# Reading a nanobody interface on a DUF5655 protein

Target, a DUF5655 domain-containing protein from Oscillospiraceae (possibly one domain of it): MTAQVLEFLGGNPGRTALFEAMERVISELGDCELSVAKTQISWGNPFKFAFLSNPPRSLVRQGRAEDCLLLSFGLDHREEHPRIAAAANPYPDRWTHHVVLAEPGDIDETVKNWLECGYIFAKLKKRRR

Starting nanobody, numbered sequentially along its chain: QVQLVESGGALVQPGGSLRLSCAASGFRISTGGMRWYRQAPGKEREWVAGMDFIIDEASYEDSVKGRFTISRDDARNTVYLQMNSLKPEDTAVYYCNVRGRRDYWGQGTQVTVSS

Structure prediction before any mutation:
């Protein structure tokens, strides 16, 4: 775990456990590169397919927002599911979905399937200039 | 129920600047995203820029990168498009768009870049 990742997690044990659970799932998908920015962590190969960030308080239904992470991932369609707190379509043909993670068990088979679909979608993506 | 109203279009000289506004009602922009499109006479409507306001991530069509910037005012429920270094090829009707179960469009605002 790099110093930038540790700084993002802020020494919070819950957020650290979420990141470690995510890293295990991501490592099983295939080759990808982790990038760390001030307000988010992302994975890509070569296009970014998953992000961890701080959830807006309005999306956190129970518990403390500062103990949670927001998972964001892109699909080629809008997914309908109760776990999806918000979705947006800022790019043509790509929907970004947002899921609040409060504990490692939230990274279940549903989330793993979405991450796999997002990984495949991003890996096959072509952008015309 | 969902309504989008663009404003700020004008006639400007090449190299000039404009700021477009998109006032939204019927939903909160902070819970999703918004896109800007433009349509020149005789051409198809084309995507210009978009932003996911949950994670503050914006993207831009290659020809406007570095010149156009999306911003927002959550209190006014309004999205802006700052357009700098304008060129004649930027002449178009500009639309804001929200994509939910269906697309919602504003009426458009005319931008004309001419000597």
């Amino acid at each position: 775990m790099t110093a930038q990742v540790l700084e993002f997690l802020g020494g919070n044990p819950g957020r650290t456990a979420l990141f470690e659970a995510m890293e295990r799932v991501i490592s099983e998908l295939g080759d990808c590169e982790l990038s760390v920015a001030k307000t988010q962590i992302s994975w890509g190969n070569p296009f970014k397919f998953a992000f961890l960030s701080n959830p807006p308080r309005s999306l956190v239904r129970q518990g403390r927002a500062e103990d949670c992470l927001l998972l964001s991932f892109g699909l080629d369609h809008r997914e309908e599911h109760p776990r999806i707190a918000a979705a947006a379509n800022p790019y043509p043909d790509r929907w970004t979905h947002h899921v609040v993670l409060a504990e490692p068990g939230d990274i279940d088979e549903t989330v793993k399937n979405w991450l796999e679909c997002g990984y495949i979608f991003a890996k096959l993506k072509k952008r015309r200039r | 129920q969902v309504q989008l109203v663009e404003s700020g279009g004008a006639l400007v000289q090449p190299g000039g600047s404009l700021r477009l506004s998109c006032a939204a009602s019927g939903f909160r922009i902070s819970t999703g995203g918004m896109r800007w499109y433009r349509q020149a006479p005789g051409k198809e409507r084309e995507w210009v820029a978009g932003m996911d306001f949950i994670i503050d991530e914006a993207s831009y069509e290659d020809s406007v990168k570095g010149r156009f910037t999306i911003s927002r005012d959550d209190a006014r429920n309004t999205v802006y498009l700052q357009m700098n270094s304008l060129k004649p090829e930027d002449t178009a009707v500009y639309y804001c768009n929200v994509r939910g179960r269906r697309d919602y469009w504003g009426q458009g605002t005319q931008v004309t870049v001419s000597s």

The target site is a set of strands bearing Phe51, Ala88, Trp95, Thr96 and His98, together with a loop running through Asn89, Pro90, Tyr91, Pro92 and Arg94. The nanobody approaches with its three CDRs and framework Trp47. None of these binders has been made or assayed; all structures and binding effects are computed. Each design is built on, and compared with, the best so far, called the working design.

## 1. Asp52His/Ser59Tyr

Asp52His/Ser59Tyr, both in CDR2, reduces predicted binding. Binder Asp52 lies against target Ala88 and hydrogen-bonds to His98, while binder Ser59 touches target Tyr91. The variant cannot be placed reliably, so its contacts are unknown and neither mutation can be singled out.

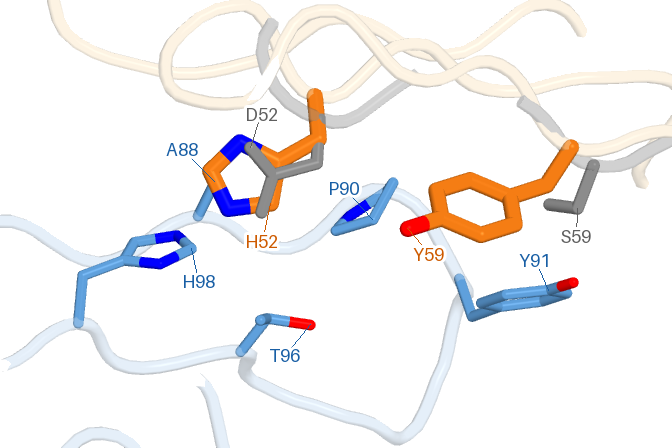
Asp52His/Ser59Tyr near target Ala88, Tyr91 and His98, with old side chains gray, new ones orange and target residues blue. In every panel, a dashed line is a polar contact in that particular model; some don't hold up in repeat predictions, and the text doesn't count them.

## 2. Glu57Leu/Ser59Arg

With Glu57Leu/Ser59Arg in CDR2, predicted binding is improved, and this becomes the working design. Glu57 hydrogen-bonds to target Gln40 and packs against Phe51, whereas leucine only grazes that ring. Arg59 keeps the contact with target Tyr91 but brings its positive charge near Arg94. These contacts do not explain the gain.

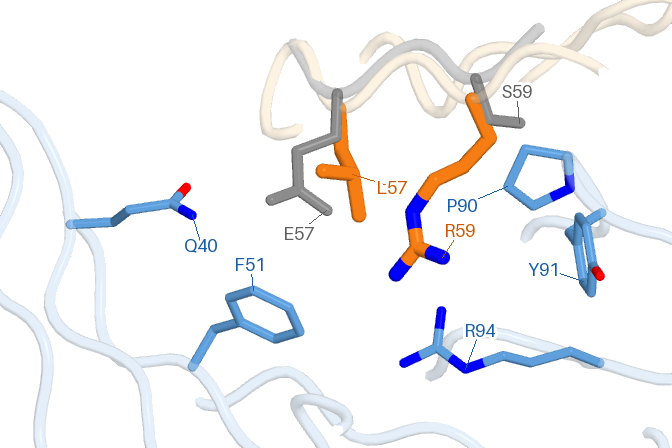
Glu57Leu/Ser59Arg with target Gln40, Phe51, Tyr91 and Arg94.

## 3. Gly33Glu/Leu57Pro

Gly33Glu/Leu57Pro is computed to be strongly unfavorable. Gly33, in CDR1, just reaches target Ala88, and Leu57 brushes target Phe51. No credible complex emerges for the variant. Glutamate may crowd a tight spot, or proline may distort CDR2.

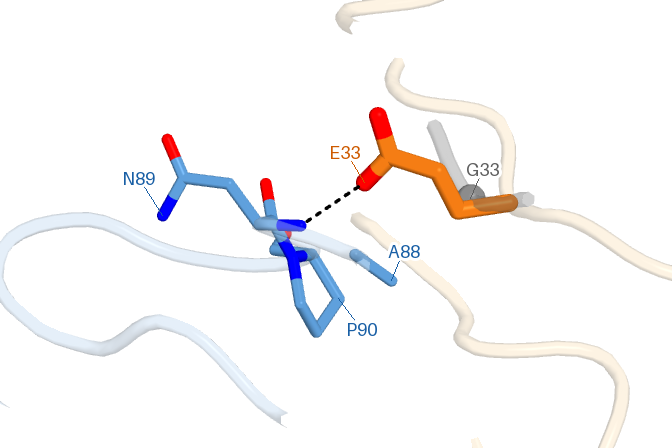
Gly33Glu beside target Ala88, Asn89 and Pro90.

## 4. Arg35Phe

Arg35Phe, in CDR1, sharply reduces predicted binding. Both side chains pack against target Asn89 and Pro90, but only arginine can donate hydrogen bonds to Asn89, including its backbone. Binder Trp47 also loses its bond to the target Pro90 backbone, although Asp52 gains contact with that proline. Packing alone apparently cannot replace this polar anchor.

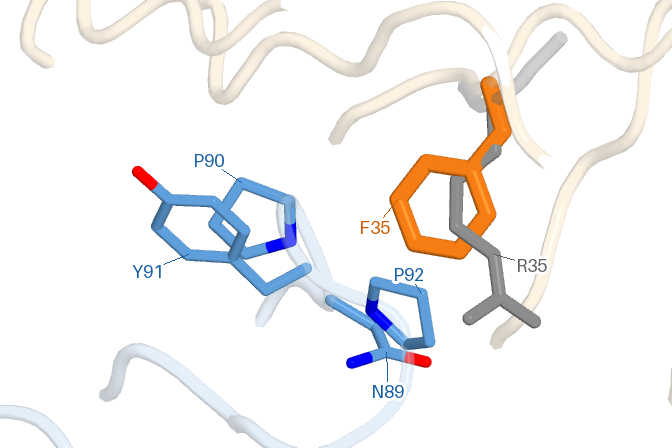
Arg35Phe against target Asn89, Pro90, Tyr91 and Pro92.

## 5. Gly33Ala/Asp52Glu/Asp56Ser

Predicted binding improves with Gly33Ala/Asp52Glu/Asp56Ser, and all three are carried forward. The new methyl group at 33 meets target Pro90. Glu52, one carbon longer than aspartate, retains the hydrogen bond to target His98 and trades packing on Ala88 for Pro90 and Thr96. Position 56, in CDR2, has no lasting contact either way.

Binder Arg59 is no longer close to target Arg94, while Arg35 loses its bond to the target Asn89 backbone and Ile55 leaves target His98. Closer packing around Pro90 plausibly helps, but the credit cannot be divided.

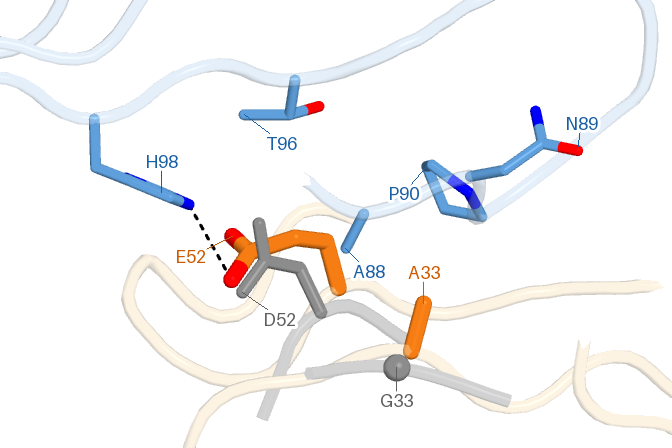
Gly33Ala/Asp52Glu with target Ala88, Pro90, Thr96 and His98.

## 6. Ala33Val/Ile55Arg

For Ala33Val/Ile55Arg, predicted binding falls steeply. Ala33 rests on target Pro90, and CDR2 Ile55 on target Phe51 and Ser72. The variant has no dependable binding mode, perhaps because branched valine needs more room or charged arginine suits the aromatic patch poorly.

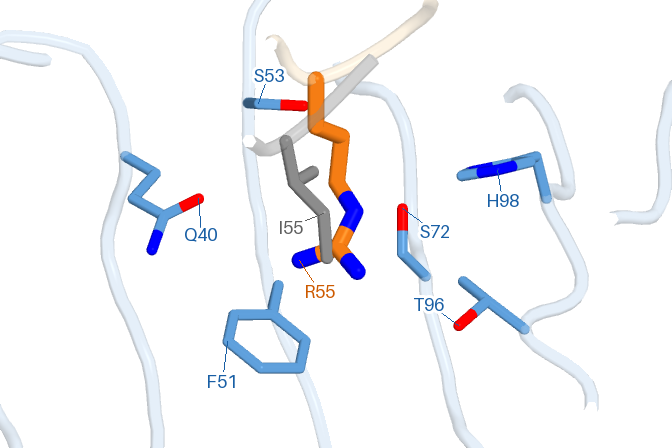
Ile55Arg near target Phe51, Ser72 and His98.

## 7. Ala33Pro/Arg99Tyr

Ala33Pro/Arg99Tyr is also computed to be very unfavorable. It alters both the contact with target Pro90 and CDR3 Arg99, which lies along target Asn89 and Trp95. The variant's placement is uncertain. Proline constrains the backbone and tyrosine replaces a flexible cation with a rigid ring; either could be responsible.

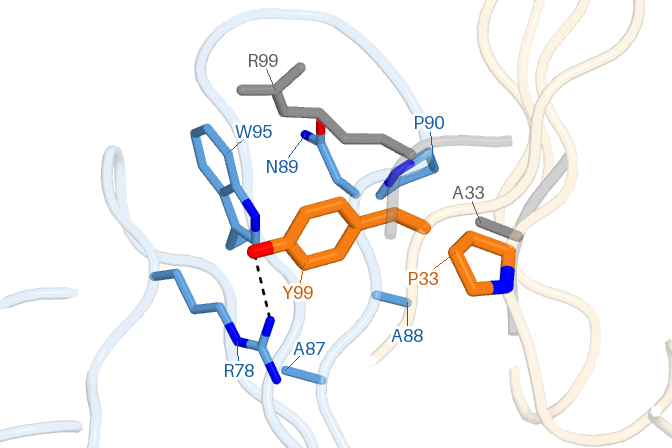
Ala33Pro/Arg99Tyr with target Asn89, Pro90 and Trp95.

## 8. Gly50Leu/Ile55Ser

The CDR2 pair Gly50Leu/Ile55Ser greatly reduces predicted binding. Gly50 skims target Pro90, so leucine may not fit, and serine offers less nonpolar surface than Ile55 presents to target Phe51 and Ser72. Without a trustworthy model of the complex, both remain conjectures.

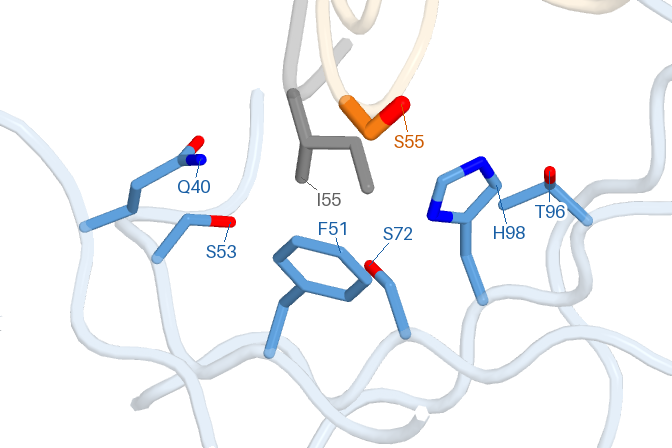
Ile55Ser, overlaid on the earlier design's pose, near target Phe51 and Ser72.

## 9. Arg28Ser

Arg28Ser improves predicted binding and joins the working design. Neither residue at this CDR1 position touches the target consistently, so contacts offer no explanation. An indirect effect on loop shape or overall charge is possible.

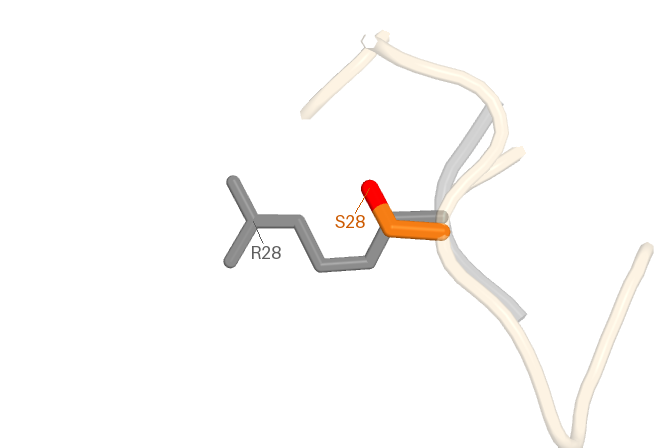
Arg28Ser, with no target residue close enough to draw.

## 10. Met51Leu/Leu57Ile

Met51Leu/Leu57Ile, in CDR2, is computed to be unfavorable. Either residue at binder position 51 only grazes target Pro90. Leu57, by now against target Arg94, gives way to an isoleucine against Phe51, and binder Ala33 loses a contact with target Ala88. Binder Trp47 and Arg99 gain hydrogen bonds to the target's Pro90 backbone and Asn89, respectively, so the contacts do not clearly account for the loss.

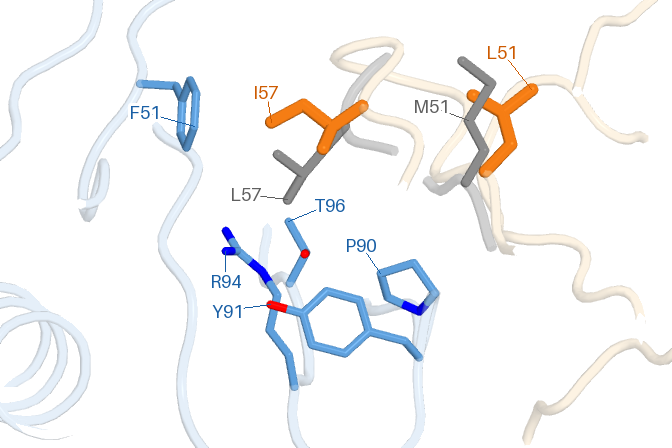
Met51Leu/Leu57Ile near target Phe51, Pro90 and Arg94.

## 11. Phe53Ala

With Phe53Ala, predicted binding is reduced. Neither side chain makes a persistent target contact, but nearby binder Ile55 loses its packing against target Ser72. The ring may help hold CDR2 in shape.

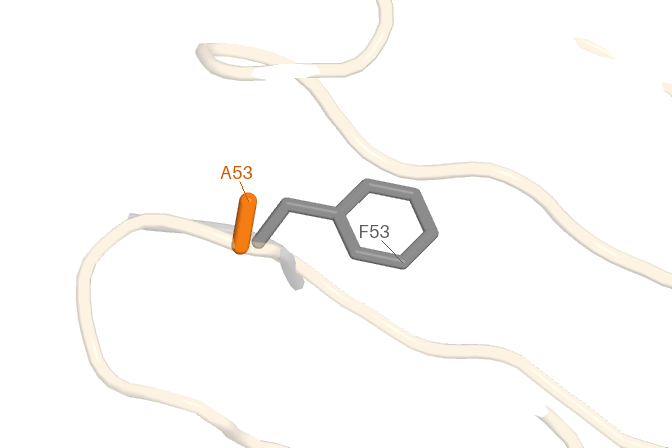
Phe53Ala, with no target residue within drawing range.

## 12. Ala33Leu/Met51Trp/Arg59Trp

Ala33Leu/Met51Trp/Arg59Trp brings a large drop in predicted binding. The original residues all face the target: Ala33 at Ala88 and Pro90, Met51 lightly at Pro90, and Arg59 at Tyr91. No reliable arrangement is found for the variant, suggesting too much added bulk around one loop.

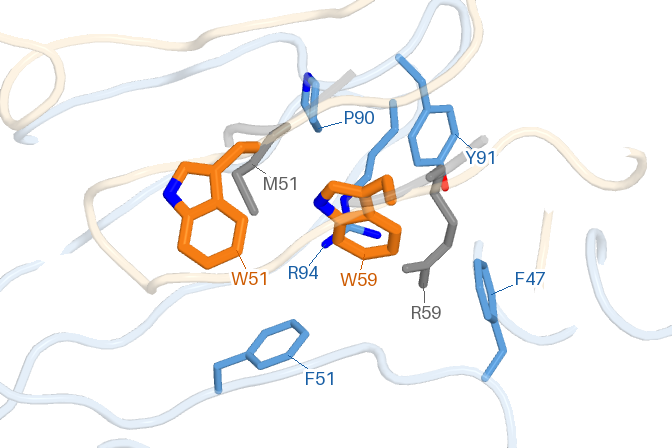
Met51Trp/Arg59Trp near target Phe51, Pro90, Tyr91 and Arg94.

## 13. Arg35Phe/Gly100Leu

Predicted binding is much reduced by Arg35Phe/Gly100Leu. Phe35 extends the packing from target Asn89 and Pro90 to Tyr91 but forfeits the Asn89 hydrogen bond. In CDR3, Leu100 loses glycine's faint contact with target Arg78. Binder Ile55 regains target His98, while Ala33 and Leu57 leave target Ala88 and Arg94. Given design 4, losing Arg35 is the likely main cause.

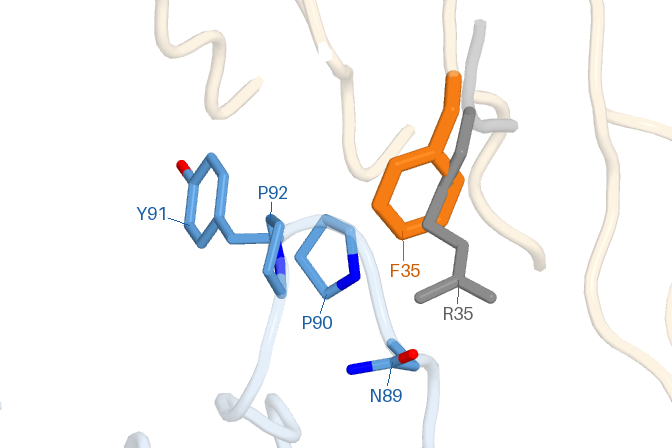
Arg35Phe with target Asn89, Pro90 and Tyr91.

## 14. Asp103Asn

Asp103Asn leaves predicted binding essentially unchanged and is not retained. This CDR3 position has no stable target contact as acid or amide, so its charge seems to matter little.

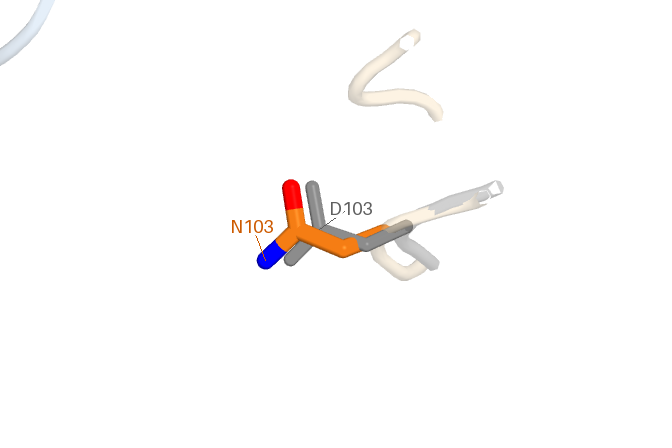
Asp103Asn, with no target residue near enough to show.

## 15. Ala33Phe/Met34Val/Arg35Tyr

Ala33Phe/Met34Val/Arg35Tyr is computed to be highly unfavorable. All three original CDR1 residues touch target Pro90, Met34 only lightly, and Arg35 hydrogen-bonds to target Asn89. The variant cannot be positioned with confidence. Two rings may crowd the loop, and tyrosine is unlikely to reproduce arginine's bonding geometry.

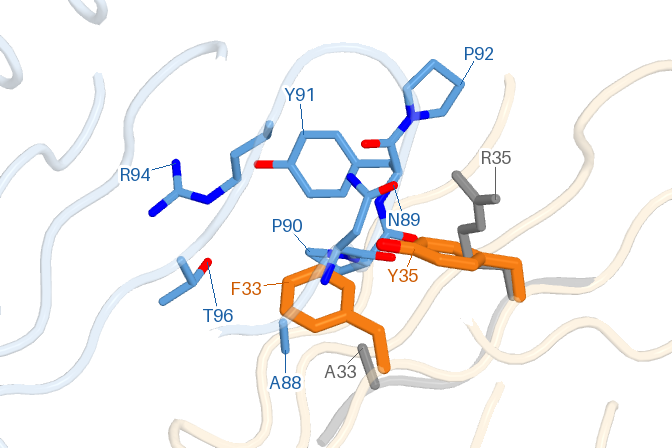
Ala33Phe and Arg35Tyr, overlaid on the earlier design's pose, near target Ala88, Asn89 and Pro90.

## 16. Glu52Arg/Ile54Leu

Glu52Arg/Ile54Leu cuts predicted binding severely. Glu52 packs against target Pro90 and Thr96 and hydrogen-bonds to His98, which binder Ile54 also touches. The variant yields no convincing complex. Reversing the charge near target Arg94 is the likelier culprit, though the change at 54 is not tested separately.

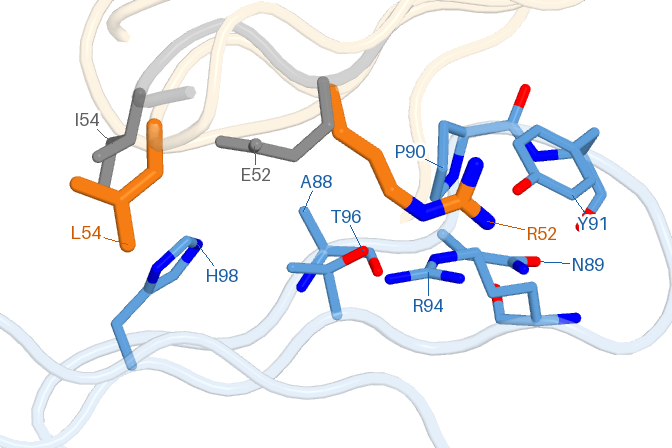
Glu52Arg/Ile54Leu, overlaid on the earlier design's pose, near target Arg94, Thr96 and His98.

## 17. Ala33Asp/Glu52Asp/Leu57Glu

Under Ala33Asp/Glu52Asp/Leu57Glu, predicted binding is greatly reduced. Asp33 hydrogen-bonds to the target Asn89 backbone but leaves Pro90. Asp52 keeps the bond to target His98 yet retreats from Pro90 and Thr96 to Ala88. Glu57 gives up packing against target Arg94 and merely brushes Phe51.

Binder Arg35 shifts its hydrogen bond to the target Asn89 backbone, Trp47 bonds to the target Pro90 backbone, and Ile55 meets target His98. These gains apparently cannot offset poorer packing on Pro90 and the cost of partly burying carboxylates.

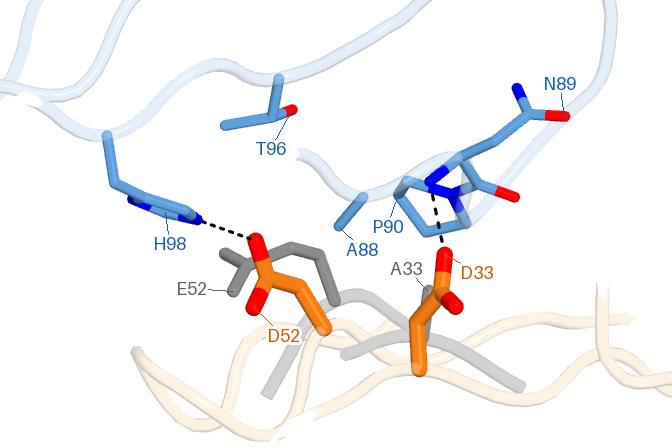
Ala33Asp and Glu52Asp with target Ala88, Asn89, Pro90 and His98.

## 18. Arg59Tyr/Gly100Val

Arg59Tyr/Gly100Val is computed to be favorable and becomes the working design. Arg59 packs only against target Tyr91, whereas the tyrosine ring spans Pro90, Tyr91 and Arg94. Val100, like glycine, scarcely reaches target Arg78. Binder Glu52 exchanges its bond to target His98 for one to Thr96 and a salt bridge with Arg94. Trp47 regains its bond to the target Pro90 backbone, while Ala33 and Leu57 release target Ala88 and Arg94.

Tyr59 is the likelier contributor, adding aromatic surface and removing a positive charge near target Arg94, though it is not isolated. Its presence in design 1 shows that a residue can appear in both unfavorable and favorable combinations.

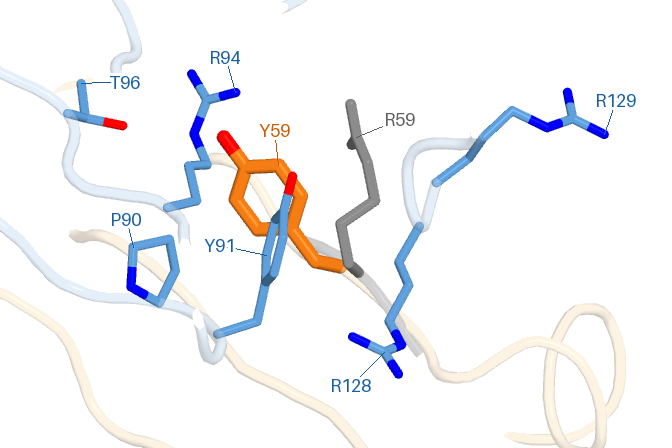
Arg59Tyr with target Pro90, Tyr91 and Arg94.

## The resulting nanobody

Design 18 is the best overall, with a confidently modelled interface and predicted binding far above the start. It carries Arg28Ser/Gly33Ala/Asp52Glu/Asp56Ser/Glu57Leu/Ser59Tyr/Gly100Val.

Final sequence: QVQLVESGGALVQPGGSLRLSCAASGFSISTGAMRWYRQAPGKEREWVAGMEFIISLAYYEDSVKGRFTISRDDARNTVYLQMNSLKPEDTAVYYCNVRVRRDYWGQGTQVTVSS

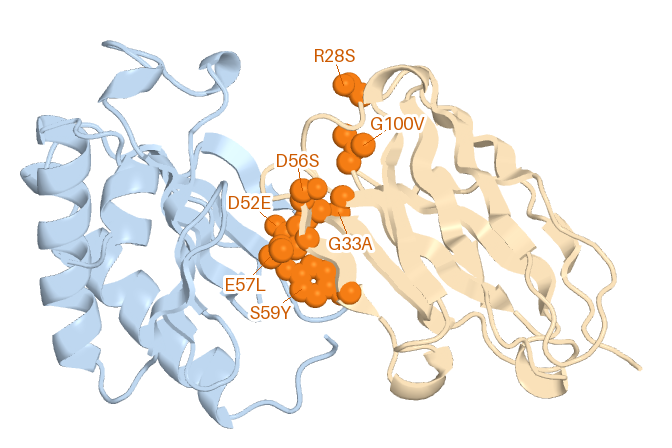
The final complex, target pale blue and binder pale orange, with side chains that differ from the start as orange spheres.

## What this target wants

The predictions favor a binder that encloses the target loop around Pro90. On the binder, that means a small residue at 33, arginine at 35 to hydrogen-bond with target Asn89, and aromatic Trp47 and Tyr59 against target Tyr91. Glutamate at 52 has the reach and charge to engage target Arg94 and Thr96. Nonpolar Ile54, Ile55 and Leu57 cover the patch around target Phe51 and His98, and Arg99 lies against target Trp95. Away from direct contact, the binder is predicted to do better with Ser28 and Phe53.

The predictions disfavor an aromatic at 35. They also argue against anything larger than alanine at 33, added bulk at 50 or 51, a positive charge at 52 and a polar residue at 55, though these are seen only in combinations. Binder Lys65 remains near target Arg129, a possible repulsion that no design tests.